# Substitutions in a nanobody against a DUF6998 domain-containing protein

A lysine on a helix of the target, a DUF6998 domain-containing protein, met the starting nanobody with both its charged side chain and its backbone. Every structure and outcome described here was computed, and none was measured.

Target sequence: MKLARKSTQSLMTAYSDILKELRRRKVVRTSNSPTGDYAELLACKKFHLKSAPPSTKSYDAKDKRGNKYQIKSRRLTVENKTQLLGVIRGLGKADFKFLIVVIFNEDYSVRYYYKMPKKVIKQYAKFSKHQNGHILNMRGQVKNDPRASIYKVNNKL

Starting nanobody: QVQLVESGGGLVQPGGSLRLSCAASGFTFSDYKMSWVRQAPGEGFEWVSSIDDEGYTGSGDSAKGRFTTSRDDAKNTLYLQMSNLQPEDTGVYYCATKLVDQEGPIFDSWGQGTQVTVSS

Predicted structure:
């Protein structure tokens, strides 16, 4: 059945039901937007990471050696094709070693993964006084720095 | 079979120009970020520049303002236009990429390199 034939209220109810099922399947861990939680799930599978406890502030995941990771994501849509990531707070103090960036196509297929050490973020990210943190734009020079390793999607999840 | 073959190197005087090419085969060239890396005599590898599948570029400090990287996906060819060459640009220039979609070396596919010599 086409979505255009459904009432707005019907669509919002279906969206809520979809979020509940995704939480039951443990694809998402919070009631917030699924983009970040899905990115974390996918990145942890691809890079063999274990998610941090939900109360953890300074990192999102760890590998078997104890290296700590932050995971950021961006979904590209027809309306908004920017690759400006969410703010990174406390960059100088943060106890993570690597950043993983998941870039989604509009349909939530993965376009790219990036993995880079924190020092690369420090070189390219710009401090925003308003947001009290650093902002990294993946359309900038950083995505072509060889220390920002790029990975393609395997055809299966 | 993956191949990267560089060409266009040679002897040039200081201030001169060269255009390097890298012919690629054995993979879908248009899908991958391609890089130039150089090695001066007695030195380690130095990143020169890269161009991604969307055409965006990045350059190392020594190449900024003097070298332009481009690609022609229809010809499976990576280019490096070098200008205002100086003796410290002397070295072997490699075309490189990462094809294996797993953790590992920054580059896992390399050409054999082309010699650039800048001398009077």

Residues are numbered sequentially along each chain, not by an antibody scheme. That lysine, Lys143, formed salt bridges with Asp52 and Glu54 in the binder's CDR2 loop, while its backbone accepted a hydrogen bond from Lys33 in CDR1. Each trial made substitutions in the best nanobody so far, called the template, and was compared with it.

## Trial 1: T57Y and E103D

Thr57 in CDR2 only grazed target Gln141 and Asn144, whereas Glu103 in CDR3 lay against target Phe47 and paired with Lys115. The variant was predicted to bind worse and had no reliable pose. The shorter aspartate may have reached the lysine poorly, though the bulky tyrosine could also have interfered.

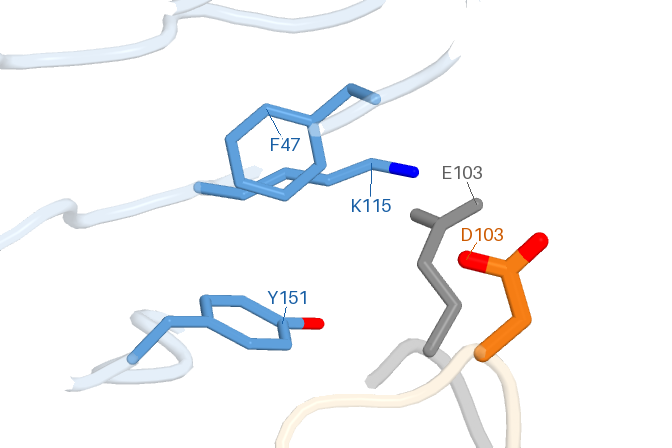
E103D is overlaid on the template's pose near Phe47, Lys115 and Tyr151, with the old side chain gray, the new one orange and target residues blue. Dashes in these pictures mark polar contacts in a single prediction; the text follows the consensus of the predictions, so the two can differ.

## Trial 2: Y32Q and D52S

Tyr32 in CDR1 brushed target Lys152, and Asp52 formed a salt bridge with target Lys143. The predicted effect was negative. The binder's placement was uncertain, but serine cannot supply a negative charge, which suggested one cause.

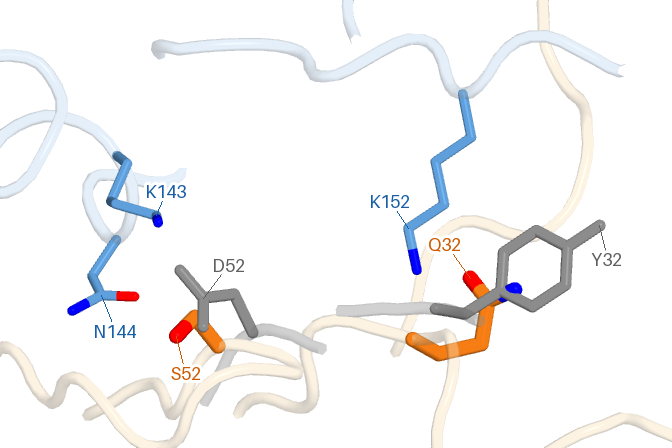
D52S and Y32Q are shown with target Lys143, Asn144 and Lys152.

## Trial 3: Y32R and G58S

Both original residues were peripheral, Tyr32 beside target Lys152 and CDR2's Gly58 beside target Gln141 and Asn144. By the model, this variant was less likely to bind. No dependable pose emerged, and such faint contacts did not explain the result.

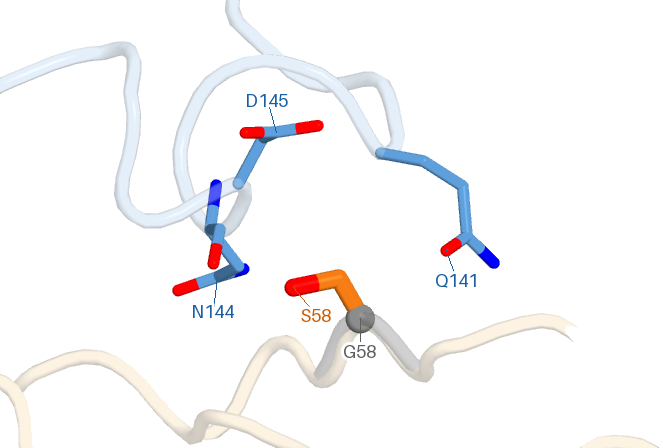
G58S is overlaid on the template's pose beside target Gln141, Asn144 and Asp145.

## Trial 4: Y32Q and E103Q

Glutamine replaced both Tyr32, near target Lys152, and Glu103, the partner of target Lys115. The result was expected to be a weaker binder, and its pose was unresolved. An amide keeps glutamate's length without its charge, so a lost salt bridge may have contributed.

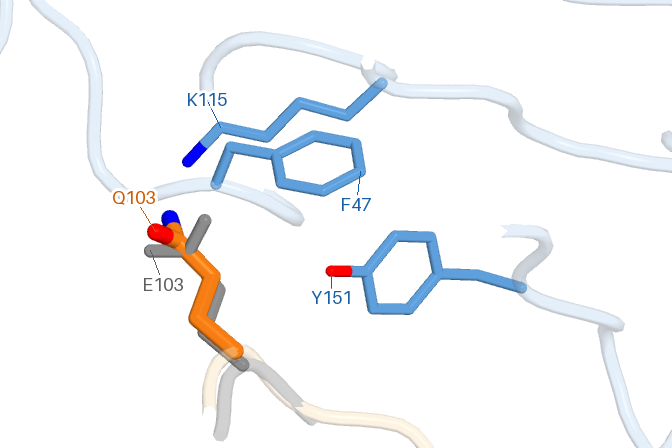
E103Q is shown with target Phe47, Lys115 and Tyr151.

## Trial 5: D53W and Y56D

In CDR2, Asp53 touched and hydrogen-bonded to target Tyr112. Tyr56 hydrogen-bonded to target Arg139, rested on Lys143 and bonded through its backbone to Asn144. The variant was predicted to bind far better and became the template.

Trp53 spread across target Tyr112, Tyr114, Lys143 and Ile150. Asp56 kept the backbone bond, formed salt bridges with target Arg139 and Lys143, and hydrogen-bonded to the Gly140 backbone. Elsewhere, binder Ile51 gained a backbone bond to target Asn144, while binder Asp31 and Ser50 lost hydrogen bonds. A large ring probably suited the hydrophobic patch and a short acid the basic one, although their contributions could not be separated.

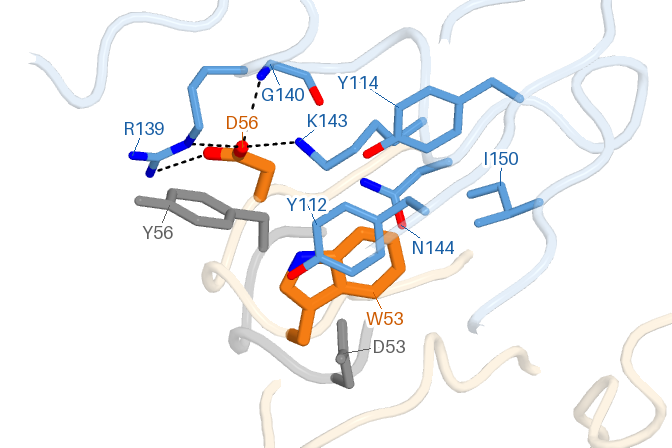
Y56D and D53W are shown with target Tyr112, Tyr114, Arg139, Lys143 and Ile150.

## Trial 6: D56N and E103I

Asp56 paired with target Arg139 and Lys143, and Glu103 with target Lys115. Neutralizing both was predicted to be strongly deleterious. The binder could not be placed reliably. Because asparagine nearly matches aspartate in shape, lost charge was a plausible cause, at either position or both.

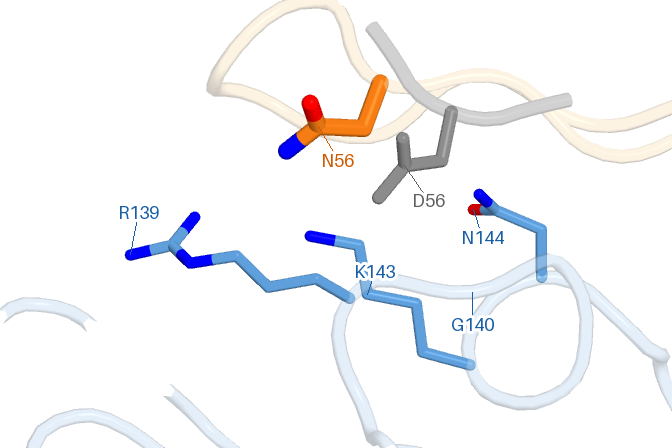
D56N is shown with target Arg139, Gly140, Lys143 and Asn144.

## Trial 7: W53M and D56R

Trp53 covered the patch around target Tyr112, and Asp56 faced target Arg139 and Lys143. The variant was far less likely to bind, by the model, and lacked a trustworthy pose. Arginine probably met repulsion from those basic residues, while methionine offered less packing surface than tryptophan.

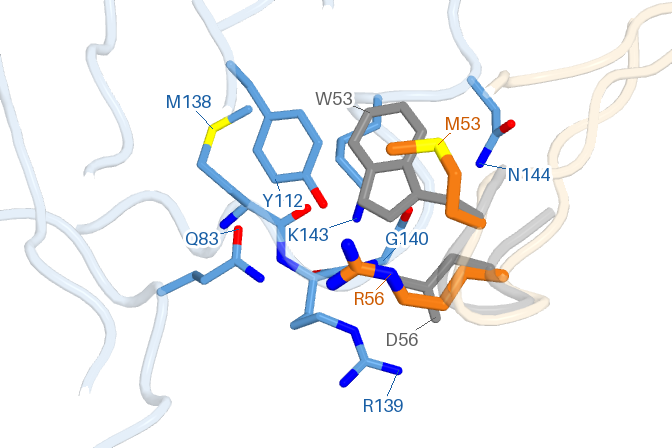
D56R and W53M are overlaid on the template's pose near target Tyr112, Arg139 and Lys143.

## Trial 8: D101Y and I106E

In CDR3, Asp101 held target Lys46 through a salt bridge and a backbone hydrogen bond, and Ile106 leaned on target Pro146. The predicted effect was positive, and both substitutions were carried forward.

Tyr101 lay along the target strand at Ile150, Tyr151 and Lys152, while Glu106 still met Pro146. The binder's framework Trp47 regained contact with target Asp145, but Glu103 lost its salt bridge. Aromatic packing on the strand may have outweighed the lost ion pairs, which often contribute little when exposed to water.

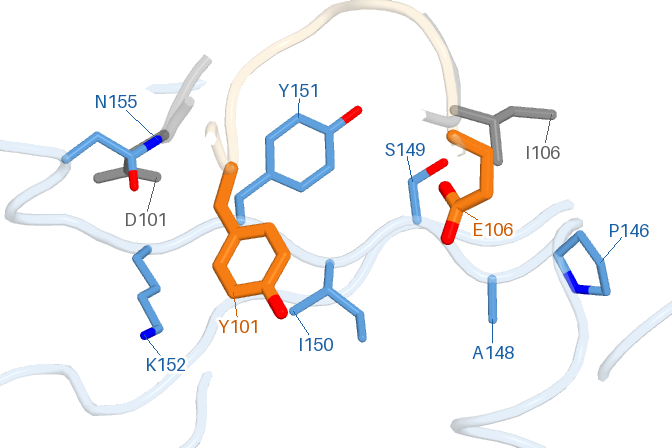
D101Y and I106E are shown with target Pro146, Ile150, Tyr151 and Lys152.

## Trial 9: S50P and Y101R

Ser50 in CDR2 touched target Asn144, and Tyr101 covered the target strand. This variant was expected to be a much weaker binder. With no secure pose, the reasons were tentative: proline may have distorted the base of CDR2, and arginine may have been repelled by target Lys152.

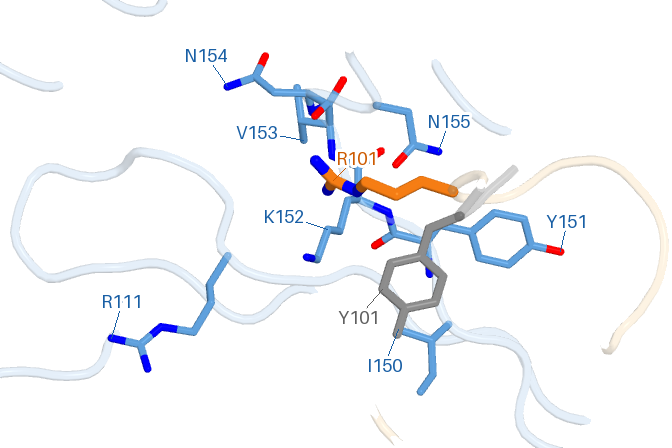
Y101R is overlaid on the template's pose near target Ile150, Tyr151 and Lys152.

## Trial 10: D52G and K98R

Asp52 paired with target Lys143 and hydrogen-bonded to Asn144 through both side chain and backbone. Lys98 in CDR3 scarcely reached target Ile150. The substitutions were predicted to be highly deleterious and left the pose uncertain. Removing the well-connected carboxylate seemed the likelier cause.

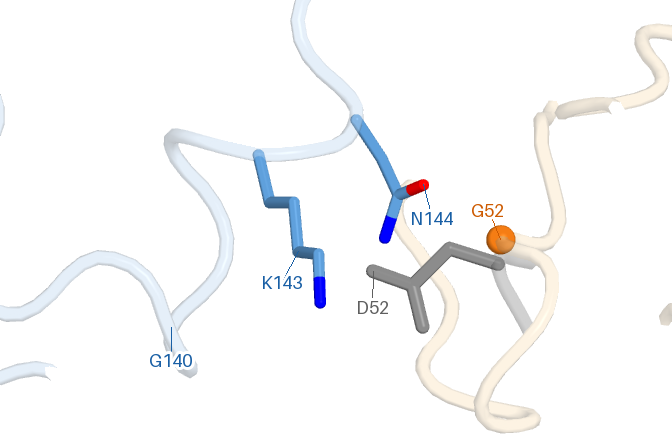
D52G is shown with target Gly140, Lys143 and Asn144.

## Trial 11: D52L and Q102P

Asp52 engaged target Lys143 and Asn144, while Gln102 in CDR3 rested against target Asn155. The variant was predicted to bind far worse. In a shifted pose, Leu52 touched target Lys143 and Ile150, and Pro102 met target Phe47 and Leu157. These nonpolar contacts apparently could not replace aspartate's polar bonds, and proline may also have constrained CDR3.

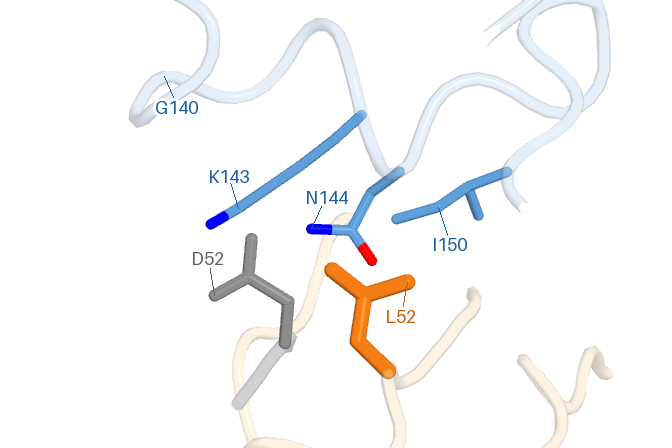
D52L is shown with target Gly140, Lys143, Asn144 and Ile150.

## Trial 12: E54D and Y101D

Glu54 hydrogen-bonded to target Gln83 and paired with Arg139 and Lys143, and Tyr101 lay on the target strand. The predicted effect was strongly negative.

Asp54 preserved the glutamate's contacts. Asp101 returned to target Lys46 and still touched Lys152, but left Ile150 and Tyr151. Binder Glu103 also recovered its salt bridge. The contacts therefore pointed to lost aromatic packing, without excluding a cost from the shorter Asp54.

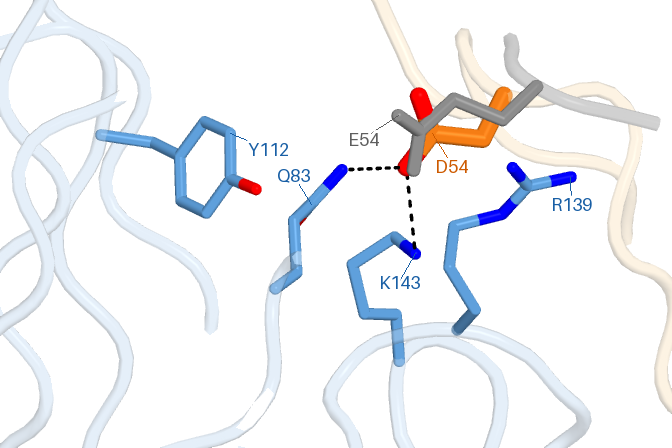
E54D is shown with target Gln83, Tyr112, Arg139 and Lys143.

## Trial 13: D31Y and D52Y

Asp31 in CDR1 made only glancing contact with target Lys152, whereas Asp52 sat against target Lys143 and Asn144. By the model, the double tyrosine variant was much less likely to bind, and its placement was doubtful. A ring at position 52 probably crowded the target helix as well as removing a charge.

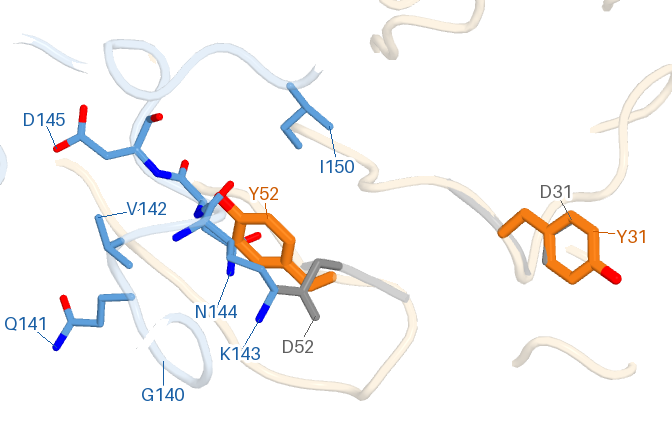
D52Y and D31Y are overlaid on the template's pose with target Gly140, Lys143, Asn144 and Ile150.

## Trial 14: D56E and G58L

Asp56 fitted against target Arg139 and Gly140, and Gly58 skimmed target Gln141 and Asn144. A far weaker binder was expected, with no convincing pose. Since the charge was conserved, size was the likely problem, whether from the longer acid or from leucine replacing a small, flexible glycine.

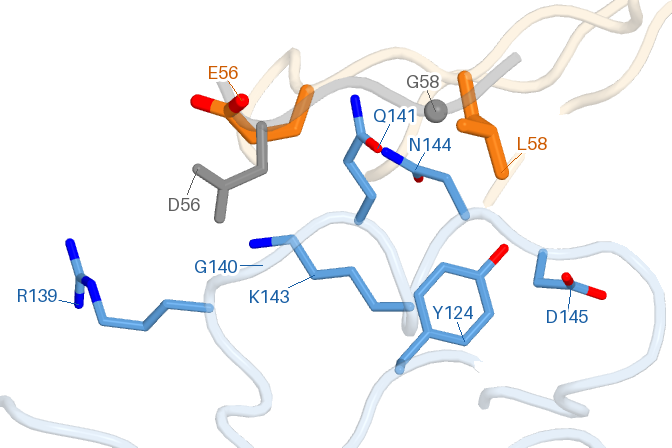
D56E and G58L are shown with target Arg139, Gly140, Gln141 and Asn144.

## Trial 15: K33E and I51T

Lys33 hydrogen-bonded to the backbone of target Lys143 and touched Asn144 and Ile150. The backbone of CDR2's Ile51 bonded to target Asn144. The pair was predicted to be severely deleterious.

The binder adopted a different pose, with Glu33 meeting target Thr82, Leu84, Asn137 and Arg139, and Thr51 making no lasting contact. Glutamate cannot donate lysine's hydrogen bond, which may have undermined the original arrangement.

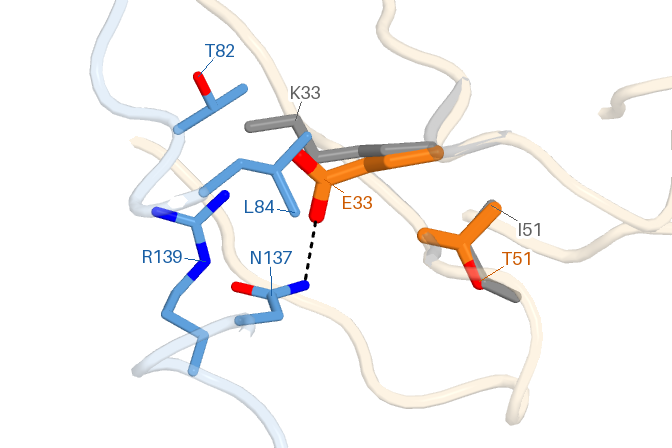
K33E and I51T are shown with the template overlaid on the variant's pose, near target Thr82, Leu84, Asn137 and Arg139.

## Trial 16: W53Y and D56T

Trp53 occupied the target's hydrophobic patch and Asp56 its basic one. The variant was predicted to bind much worse and could not be positioned with confidence. Threonine gave up the salt bridges, and tyrosine's smaller ring may have covered the patch less fully.

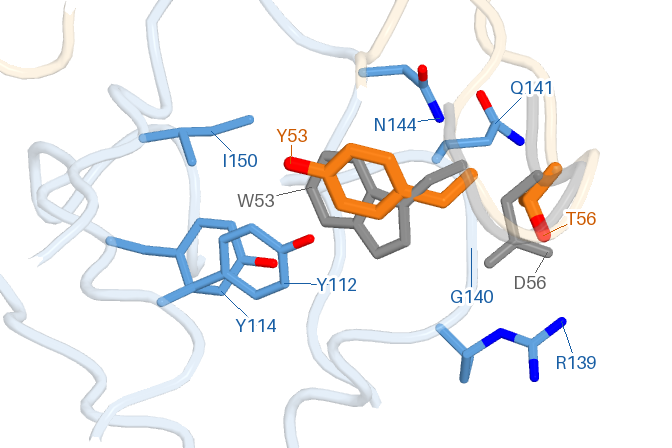
W53Y and D56T are overlaid on the template's pose near target Tyr112, Tyr114, Arg139 and Ile150.

## Trial 17: W53N and Q102I

Trp53 contacted target Tyr112, Tyr114, Lys143 and Ile150, and Gln102 touched target Asn155. The predicted effect was large and negative. Asn53 only hydrogen-bonded to target Tyr112, and Ile102 hardly reached target Tyr151. Because binder Asp56 remained, the result suggested that tryptophan's packing mattered in its own right, though Q102I may have shared the blame.

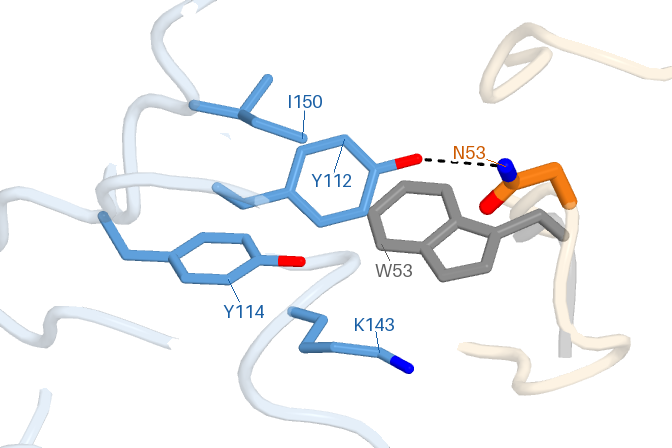
W53N is shown with target Tyr112, Tyr114, Lys143 and Ile150.

## Trial 18: D31Y and I51L

Asp31 lay at the fringe of target Lys152, and Ile51 made a backbone hydrogen bond to target Asn144. The substitutions were predicted to be beneficial and entered the template.

Tyr31 lay against target Asn155 and Lys156 and bonded through its backbone to Lys152, while Leu51 only grazed Asn144. Binder Trp53 exchanged target Tyr114 for Lys152, whose backbone also gained a bond from binder Gln102. Wider contact near the target's C-terminus probably helped. D31Y had also appeared in trial 13, so D52Y was the likelier liability there.

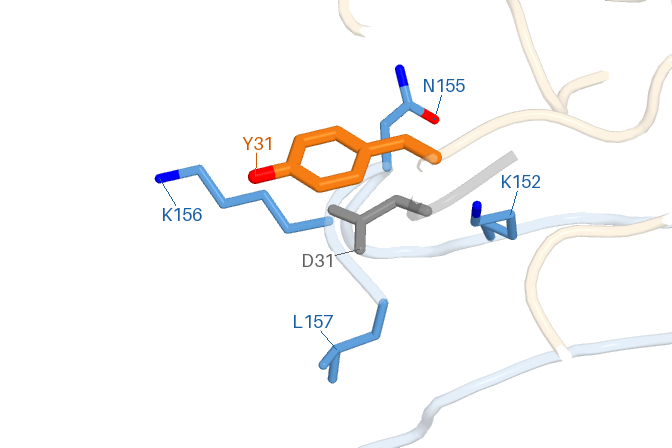
D31Y is shown with target Lys152, Asn155, Lys156 and Leu157.

## The design with D31Y, I51L, D53W, Y56D, D101Y and I106E

The best design overall combined the substitutions of trials 5, 8 and 18. It was predicted to bind far better than the start, with a confidently modelled interface.

Final nanobody: QVQLVESGGGLVQPGGSLRLSCAASGFTFSYYKMSWVRQAPGEGFEWVSSLDWEGDTGSGDSAKGRFTTSRDDAKNTLYLQMSNLQPEDTGVYYCATKLVYQEGPEFDSWGQGTQVTVSS

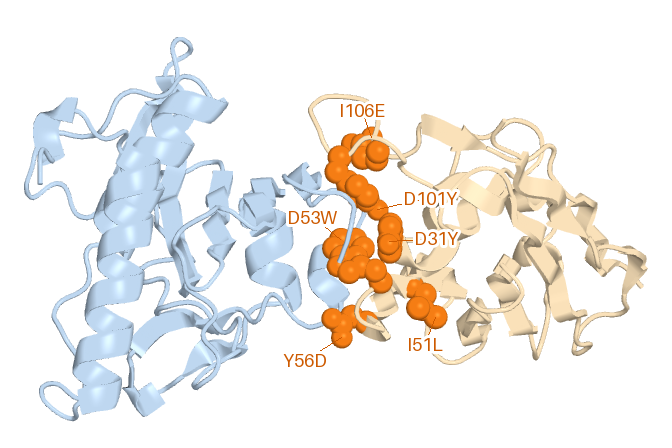
The final complex is shown with the target pale blue, the binder pale orange and side chains that differ from the start as orange spheres.

## What the predictions favored

Substitutions came in pairs, so preferences at single positions remained inferences. CDR2 carried the core of the interface. The predictions favored acids at binder positions 52, 54 and 56 (aspartate, glutamate and aspartate) facing target Arg139, Lys143 and Asn144, with tryptophan at 53 over target Tyr112 and Ile150. Binder Lys33 supplied a hydrogen bond to the target helix.

Around this core, the predictions favored tyrosines at binder positions 31 and 101, along the target's C-terminal loop and strand. Binder Trp47, Glu106 and Phe107 surrounded target Pro146.

They disfavored variants that neutralized or enlarged the binder's Asp52 or Asp56, reversed the charge at 33 or 56, shrank Trp53, put a charged residue in place of Tyr101, introduced proline at 50 or 102, or added a side chain at Gly58.